Editing an antibody against a Dyella nuclear transport factor 2 family protein

The target, a nuclear transport factor 2 family protein from Dyella: MNIDLEAGLHPTVHRAISALQGGDKLAWLTCFTAAAKLFDNGKRGNFHQFSRDSVGVMHFIAIEHIDSDGRGLRGWLHLDHREEVIAYFKFRVDSTEMCSRLDVARLEGAQHLSLQDDR

The starting antibody Fv, numbered sequentially along each chain: VH: EVQLVQSGAEVKKPGSSVKVSCKASGGSTILIIISWVRQAPGQGLEWMGAIVIEFGSANYAQKFQGRVTITADESTSTAYMELSSLRSEDTAVYYCARVLKENMAAQYWGQGTLVTVSS VL: NFMLTQPHSVSESPGKTVTISCTRSSGSFGSSPAQWYQQRPGSAPTTVIYENNKRPSGVPDRFSGSIDSSSNSASLTISGLKTEDEADYYCQSFDRSTTSVIFGGGTKLTVL

Modelled complex:
């Protein structure tokens, strides 16, 4: 299930999301600085663990919004075949065109968020 | 101190396969990325592919796609490069290198493994 | 993939300064920095410059690196040339669009 990612995304973000969805872990890692930070719902997470667990697992089914700077996107994210959530990914891209920070958030209040499949 | 130790030299017949190992030791154990580079006699350096040992995810140079398989054993911090359907022009020294994720710059090089393909 | 082009050979006398160029066909070294590797005959390569201008520990400060955006090139400069500097030198950069490591063709440095 591929979403057209060309519209409005910063090139580095486009490459990172494509790698995430395609399971290309090296391509994903090479989009980020050595000290890249991950935040999950505002709480410091582990970027290395996120990369191991999420690349090739998560993919956007539909993108509802791309921020005007092309560095953030909100949409329906498939976590695996049984769970879909509305999520927001925000990338901080530095002057070297590398991501130094990724914020991920599961957005609450959507009807689909309350109908999670147990596993 | 980081060291990369490769398996010993091999003599192979055309049409066969060779598997070269590269054991990484010392240094940081986080995100060990091993790049494979070969050098035919009198020729330059040629990138073959790379692997993130912990993730087992490999990327290949287009020229070698379909003939090279790069794998890893996380428990021993060892990467493997297997080249199939060997031809005489595959005679080369095969190097592994430990590289930085953000630019794939080699920090440390293995000693090299000579593979000779002759009838 | 972009290409990195180096001269085939350069030569210079001991004590002098030599510069080896590496010209990039597209993109920039600002976003995708240059690395330089030295390879003496019969030996594995060693890294002498990374991230355009940084020296690994143990590399003499007579080795320096620079980039020039106007010519889209990287340069390795070796001052106070010694006979032990006679080697092949390779530039390298990374193509993020294809997740590929790109090497230049190499430059043979002859001292005297």
């Amino acid at each position: 299930m591929n979403i057209d990612l060309e519209a409005g995304l910063h090139p580095t973000v486009h490459r990172a999301i494509s790698a995430l969805q395609g399971g290309d872990k090296l391509a994903w890692l090479t989009c980020f600085t050595a000290a890249a930070k991950l935040f999950d719902n505002g709480k410091r997470g582990n970027f290395h663990q996120f990369s191991r667990d999420s690349v090739g697992v998560m993919h956007f089914i539909a993108i509802e919004h791309i921020d005007s700077d092309g560095r953030g996107l909100r949409g329906w994210l498939h976590l695996d075949h049984r769970e879909e959530v509305i999520a927001y990914f925000k990338f901080r891209v530095d002057s070297t065109e590398m991501c130094s920070r990724l914020d991920v958030a599961r957005l609450e209040g959507a009807q689909h968020l309350s109908l999670q499949d147990d596993r | 101190e980081v060291q990369l130790v490769q398996s010993g030299a091999e003599v192979k017949k055309p049409g066969s396969s060779v598997k070269v190992s590269c054991k990484a030791s010392g240094g940081s154990t986080i995100l060990i990325i091993i790049s494979w580079v070969r050098q035919a006699p009198g020729q330059g350096l040629e990138w073959m592919g790379a692997i993130v040992i912990e993730f087992g995810s490999a990327n290949y140079a287009q020229k070698f796609q379909g003939r090279v398989t790069i794998t890893a054993d996380e428990s021993t911090s060892t990467a493997y490069m297997e080249l199939s359907s060997l031809r005489s022009e595959d005679t080369a020294v095969y190097y592994c290198a430990r590289v930085l994720k953000e630019n794939m710059a080699a920090q440390y090089w293995g000693q090299g493994t000579l593979v000779t393909v002759s009838s | 993939n972009f290409m990195l082009t180096q001269p085939h050979s350069v030569s210079e006398s001991p004590g002098k300064t030599v510069t080896i160029s590496c010209t990039r066909s597209s993109g920039s070294f600002g976003s995708s920095p240059a690395q330089w590797y030295q390879q003496r005959p019969g030996s594995a390569p060693t890294t002498v410059i990374y991230e355009n201008n940084k020296r690994p520990s143990g590399v003499p400060d007579r080795f320096s690196g620079s980039i020039d955006s106007s010519s889209n090139s990287a340069s390795l400069t070796i001052s106070g040339l010694k006979t032990e500097d006679e080697a092949d030198y390779y530039c390298q950069s990374f193509d993020r669009s294809t997740t590929s490591v790109i090497f230049g063709g190499g430059t043979k440095l002859t001292v005297l």

Every structure and every effect on binding described here comes from computation, not experiment.

1. VH L31, in CDR-H1, rests against the target's L29 and H48. With VH L31V, is binding tightened or loosened? Result: Seemingly neither, in the prediction, so the starting design remains the incumbent. Valine keeps target H48 but no longer reaches L29, which suggests that this contact is dispensable.

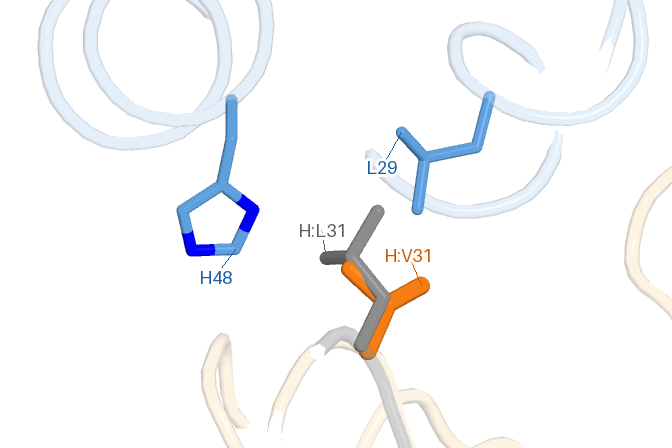
VH L31V beside target L29 and H48, with the old side chain in gray, the new one in orange and target residues in blue. Throughout, dashed lines are the polar contacts of just the one model drawn; the text follows the consensus of the predictions, so the two can differ.

2. In CDR-H2, VH V52 touches target L26 and L29, while VH F55 covers target K25, L29, H48, S51 and R52. VL T99, in CDR-L3, meets target L26 and A27. Suppose VH V52F + VH F55V + VL T99L were present: would this be a poorer binder? Result: Yes, a far poorer one is predicted. No reliable binding arrangement emerges, and no single edit can be blamed.

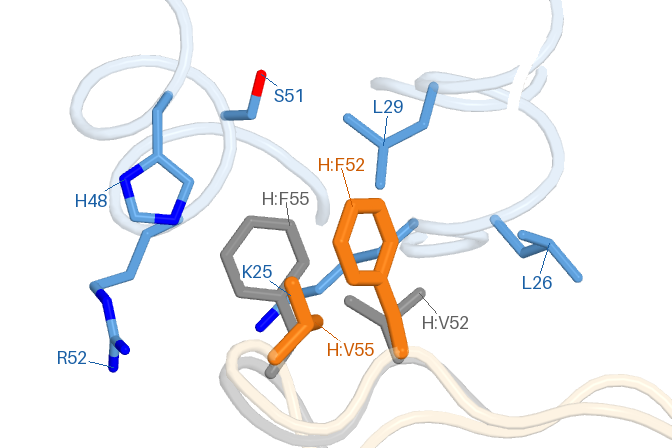
VH F55V + VH V52F, laid onto the incumbent's pose, with target K25, L26, L29, H48, S51 and R52.

3. VL T99 lies against L26 and A27 on a target helix. What's the likely effect of VL T99H? Result: Likely a large loss in predicted binding. The antibody cannot be placed with confidence, so new contacts are unknown. A histidine ring may be too bulky for this spot.

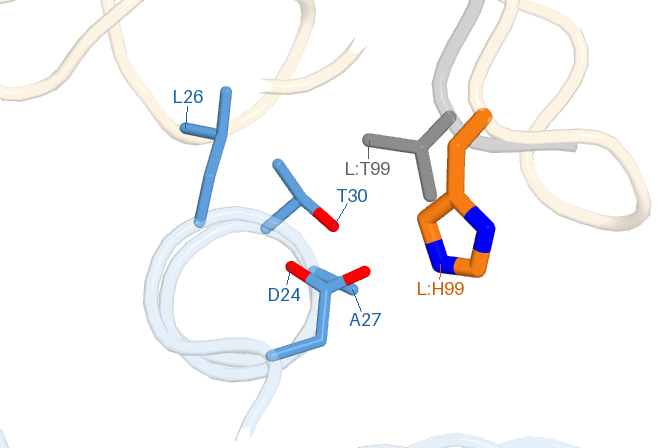
VL T99H with target D24, L26, A27 and T30.

4. VH K101, in CDR-H3, touches target L29 and A34 and hydrogen-bonds to the target backbone at F32 and T33. Does VH K101H make the association less stable? Result: No, the modelled association becomes more stable, and this candidate becomes the incumbent. Histidine keeps the same packing partners and bonds to the backbone of target L29 and F32. A compact polar ring may fit where helix meets loop better than a flexible lysine does.

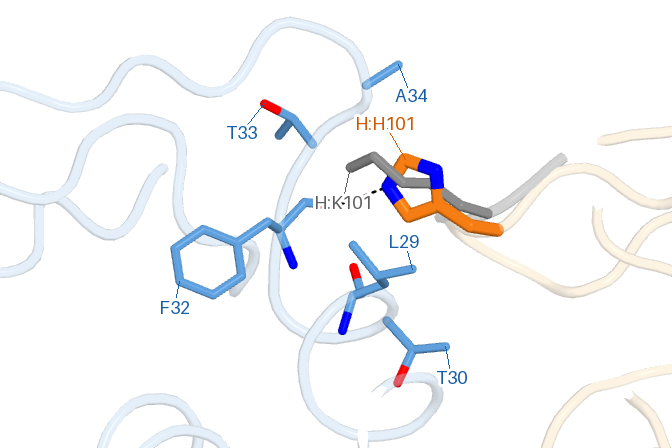
VH K101H with target L29, T30, F32, T33 and A34.

5. In the incumbent, VH F55 spans target K25, L29, S51 and R52. Does VH F55T bring about stronger binding? Result: No, predicted binding weakens. Threonine reaches only target K25, and VH H101 loses its bond to target L29. The short side chain probably cannot bridge the target's helices as the ring does.

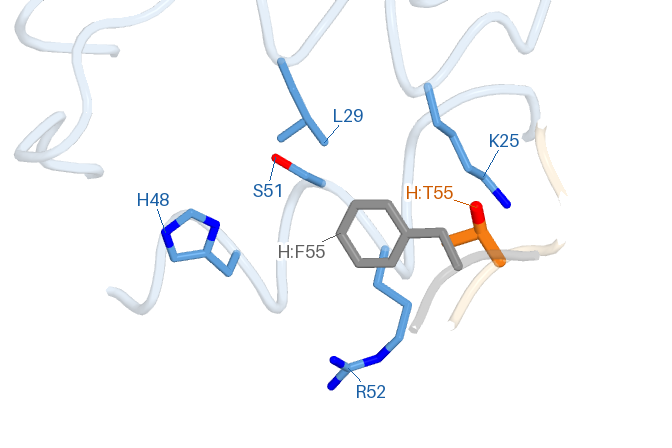
VH F55T with target K25, L29, H48, S51 and R52.

6. VH M104, in CDR-H3, leans on target L26. With VH M104F, is binding tightened or loosened? Result: Loosened, by the look of the prediction. Phenylalanine still meets target L26, but VL T99 slips off target A27 and VH H101 loses its bond to target L29. The rigid ring may displace neighbors that flexible methionine accommodates.

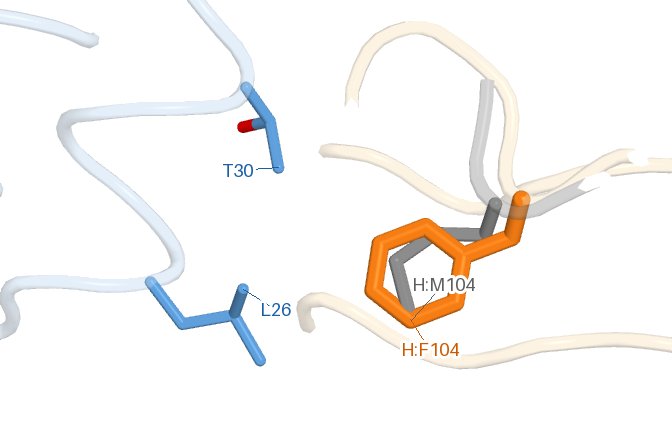
VH M104F with target L26 and T30.

7. In CDR-H2, VH E54 forms a salt bridge with target R52, and VH S57 touches target K25. VH H101 holds target L29, F32 and A34. Suppose VH E54W + VH S57Q + VH H101D were present: would this be a poorer binder? Result: Yes, it is predicted to be poorer. Tryptophan lies against target H48, Q49 and R52, and glutamine bonds to the target backbone at G23 and K25. Aspartate, however, finds no lasting contact, and other CDR-H3 contacts shift. Losing the histidine and the salt bridge may outweigh the gains, though the edits' effects cannot be separated.

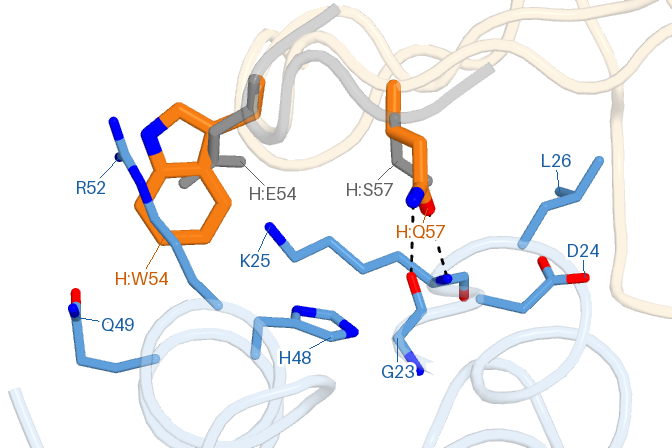
VH S57Q + VH E54W with target residues including G23, K25, H48, Q49 and R52.

8. VH N59, in CDR-H2, hydrogen-bonds to target D24 and touches target L26. VH S57 meets target K25, and VH H101 bonds to the target backbone. What's the likely effect of VH S57Y + VH N59Y + VH H101M? Result: Likely a large loss in computed binding, with no dependable structure to inspect. Methionine cannot reproduce histidine's hydrogen bonding, and the tyrosines add bulk, but this candidate alone cannot show which matters.

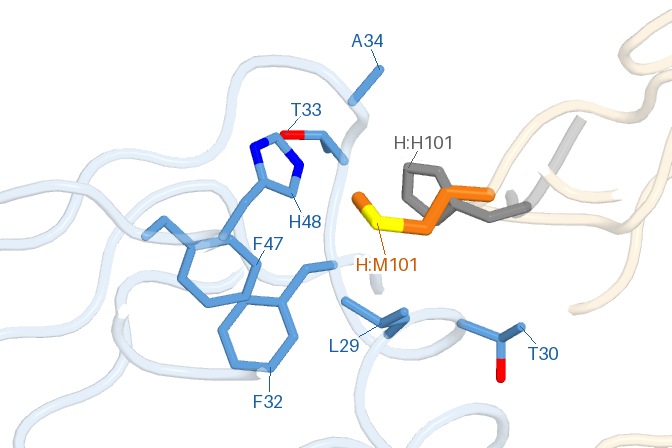
VH H101M with target residues including L29, F32, T33 and A34.

9. VH N59 sits against target D24 and L26. Does VH N59Y alone make the association less stable? Result: Yes, the modelled association becomes far less stable. Tyrosine keeps both partners, including a hydrogen bond to target D24, so the contacts do not explain the drop. Its size may be the trouble, and this edit could account for much of the previous candidate's loss.

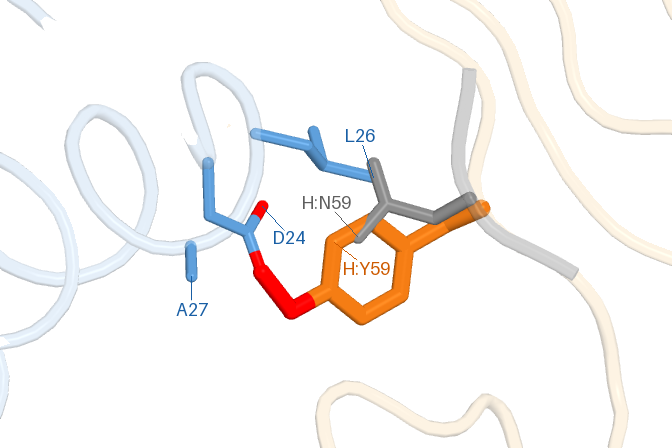
VH N59Y with target D24, L26 and A27.

10. VH L31 still touches target L29 and H48. Now that VH H101 is in place, does VH L31V bring about stronger binding? Result: No, predicted binding roughly matches the incumbent's, and leucine stays. Valine again keeps only target H48. The VH E54 salt bridge to target R52 and the VH H101 bond to target L29 also disappear, so neither seems essential.

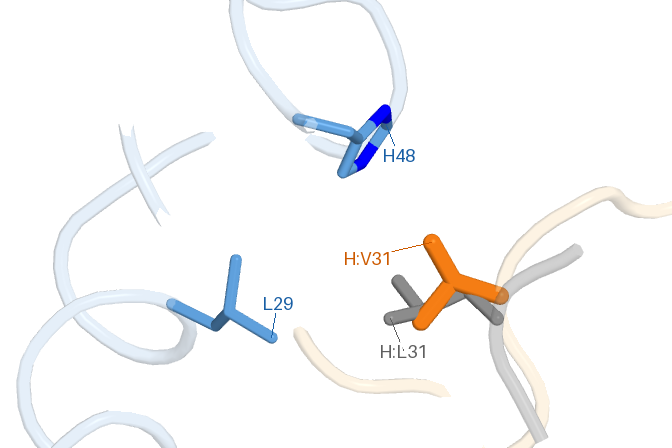
VH L31V with target L29 and H48.

11. The ring of VH F55 lies across target K25, L29, S51 and R52. With VH F55L, is binding tightened or loosened? Result: Loosened, according to the prediction. Leucine touches target K25 and R52 and makes a backbone hydrogen bond to the former, but misses target L29 and S51. The polar links lost in candidate 10 vanish here too. Since that cost little, reduced coverage of the helices is the likelier cause.

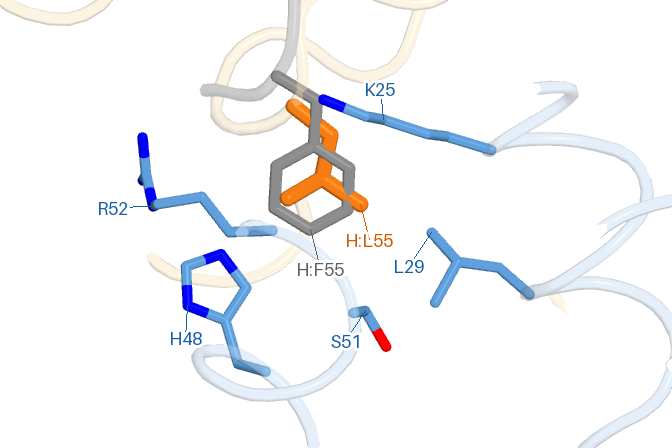
VH F55L with target K25, L29, H48, S51 and R52.

12. VL F94, in CDR-L3, contacts target T30. Suppose VL F94L were present: would this be a poorer binder? Result: No, a better one is predicted, and it becomes the incumbent. Leucine touches the same residue, so the contacts offer no explanation. Perhaps the smaller side chain settles more easily against the helix.

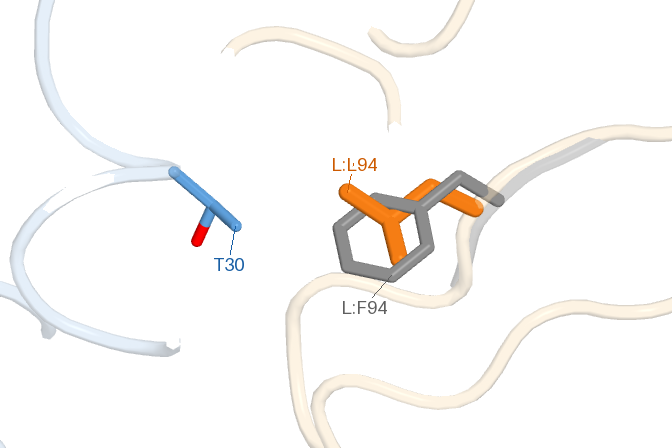
VL F94L with target T30.

13. VH E102, in CDR-H3, now touches target T33, A34 and M98 and bonds to the target backbone at A34. What's the likely effect of VH E102K? Result: Likely a loss in predicted binding. Lysine retains only target M98. Reversing the charge appears to cost this position its hold on the target loop.

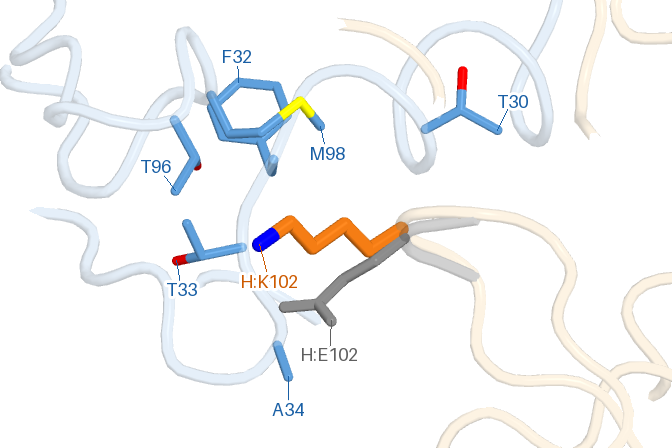
VH E102K with target residues including T33, A34 and M98.

14. VL N53, in CDR-L2, has no consistent contact with the target. Does VL N53S make the association less stable? Result: No, computed stability is about the same, and the incumbent stands. Serine makes no lasting contact either, which probably explains the indifference.

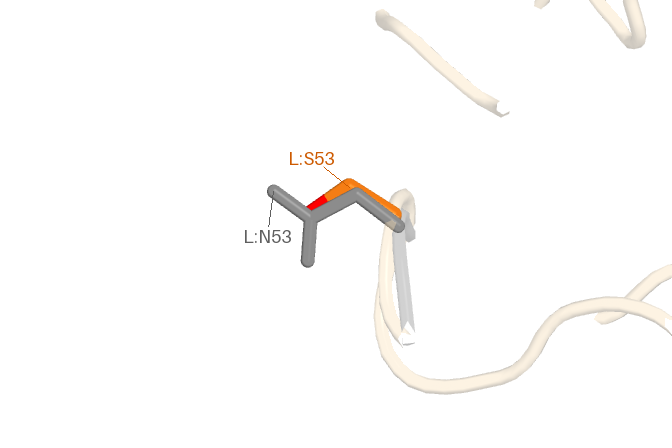
VL N53S, with no target residue near enough to draw.

15. VH S57 rests against target K25. Does VH S57D bring about stronger binding than the incumbent's? Result: No, predicted binding is about equal, and serine stays. An acid beside a lysine might be expected to form a salt bridge, but this aspartate only grazes target K25.

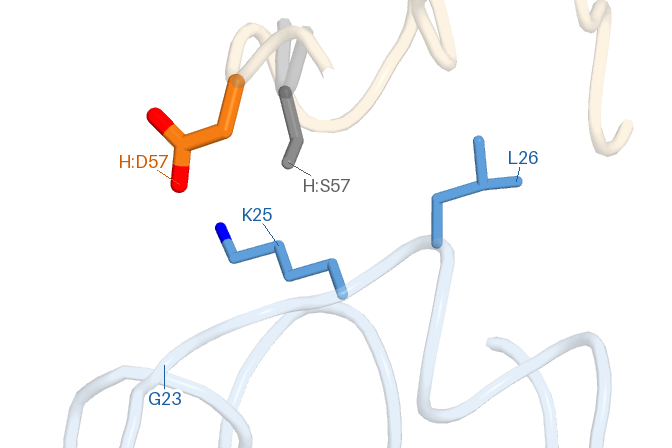
VH S57D with target G23, K25 and L26.

16. VH V52 touches target L26 and L29, and VH E54 now only brushes target R52. VL R96, in CDR-L3, bonds to the target backbone at T30 and lies against the similarly charged target R15. With VH V52I + VH E54D + VL R96Y, is binding tightened or loosened? Result: Tightened, in the prediction, and this candidate becomes the incumbent. Isoleucine meets target K25 and L26, aspartate hydrogen-bonds to target H48 and through its backbone to target R52, and tyrosine lies against target R15 and T30. VH F55 regains target H48, while VH E102 keeps only its packing against target A34. Relief of charge repulsion and the new hydrogen bonds are plausible reasons, but no edit can be credited alone.

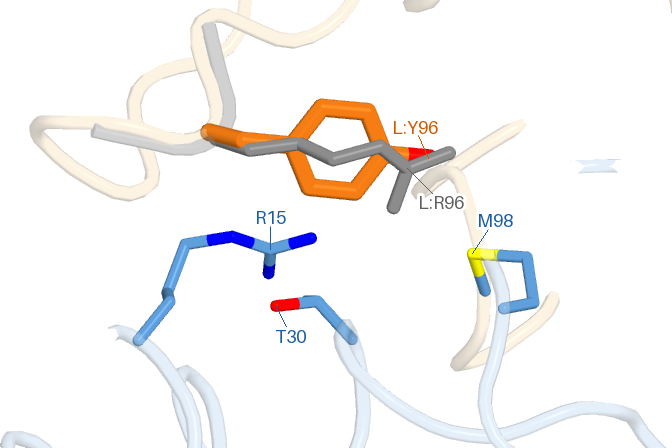
VL R96Y with target R15, T30 and M98.

Candidate 16 is the best overall, with predicted binding far better than the start's. It carries VH V52I + VH E54D + VH K101H + VL F94L + VL R96Y.

Its sequence: VH: EVQLVQSGAEVKKPGSSVKVSCKASGGSTILIIISWVRQAPGQGLEWMGAIIIDFGSANYAQKFQGRVTITADESTSTAYMELSSLRSEDTAVYYCARVLHENMAAQYWGQGTLVTVSS VL: NFMLTQPHSVSESPGKTVTISCTRSSGSFGSSPAQWYQQRPGSAPTTVIYENNKRPSGVPDRFSGSIDSSSNSASLTISGLKTEDEADYYCQSLDYSTTSVIFGGGTKLTVL

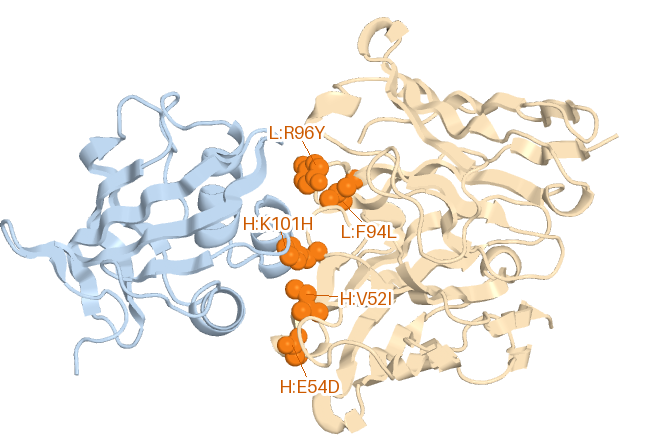
The whole final complex, with the target pale blue, the binder pale orange and side chains that differ from the start as orange spheres.

What does this target want from a binder? The predictions favor moderately sized side chains along the target helix that runs from K25 to T30. VH I33, VH I52, VH M104 and VL T99 gather around target L26, and VL L94 meets target T30. Phenylalanine fares worse at VH 104 and VL 94, and histidine far worse at VL 99. At VH 55, by contrast, phenylalanine bridges to the target helix bearing H48 and R52, and beats both threonine and leucine.

Among polar contacts, the predictions favor histidine at VH 101 against the target backbone, asparagine at VH 59 beside target D24, and glutamate over lysine at VH 102. Tyrosine at VH 59 is one to avoid. Aspartate at VH 54 and an uncharged tyrosine at VL 96, facing target R15, are favored as a set with isoleucine at VH 52. VH 31, VH 57 and VL 53 tolerate the single edits tried, with no predicted gain.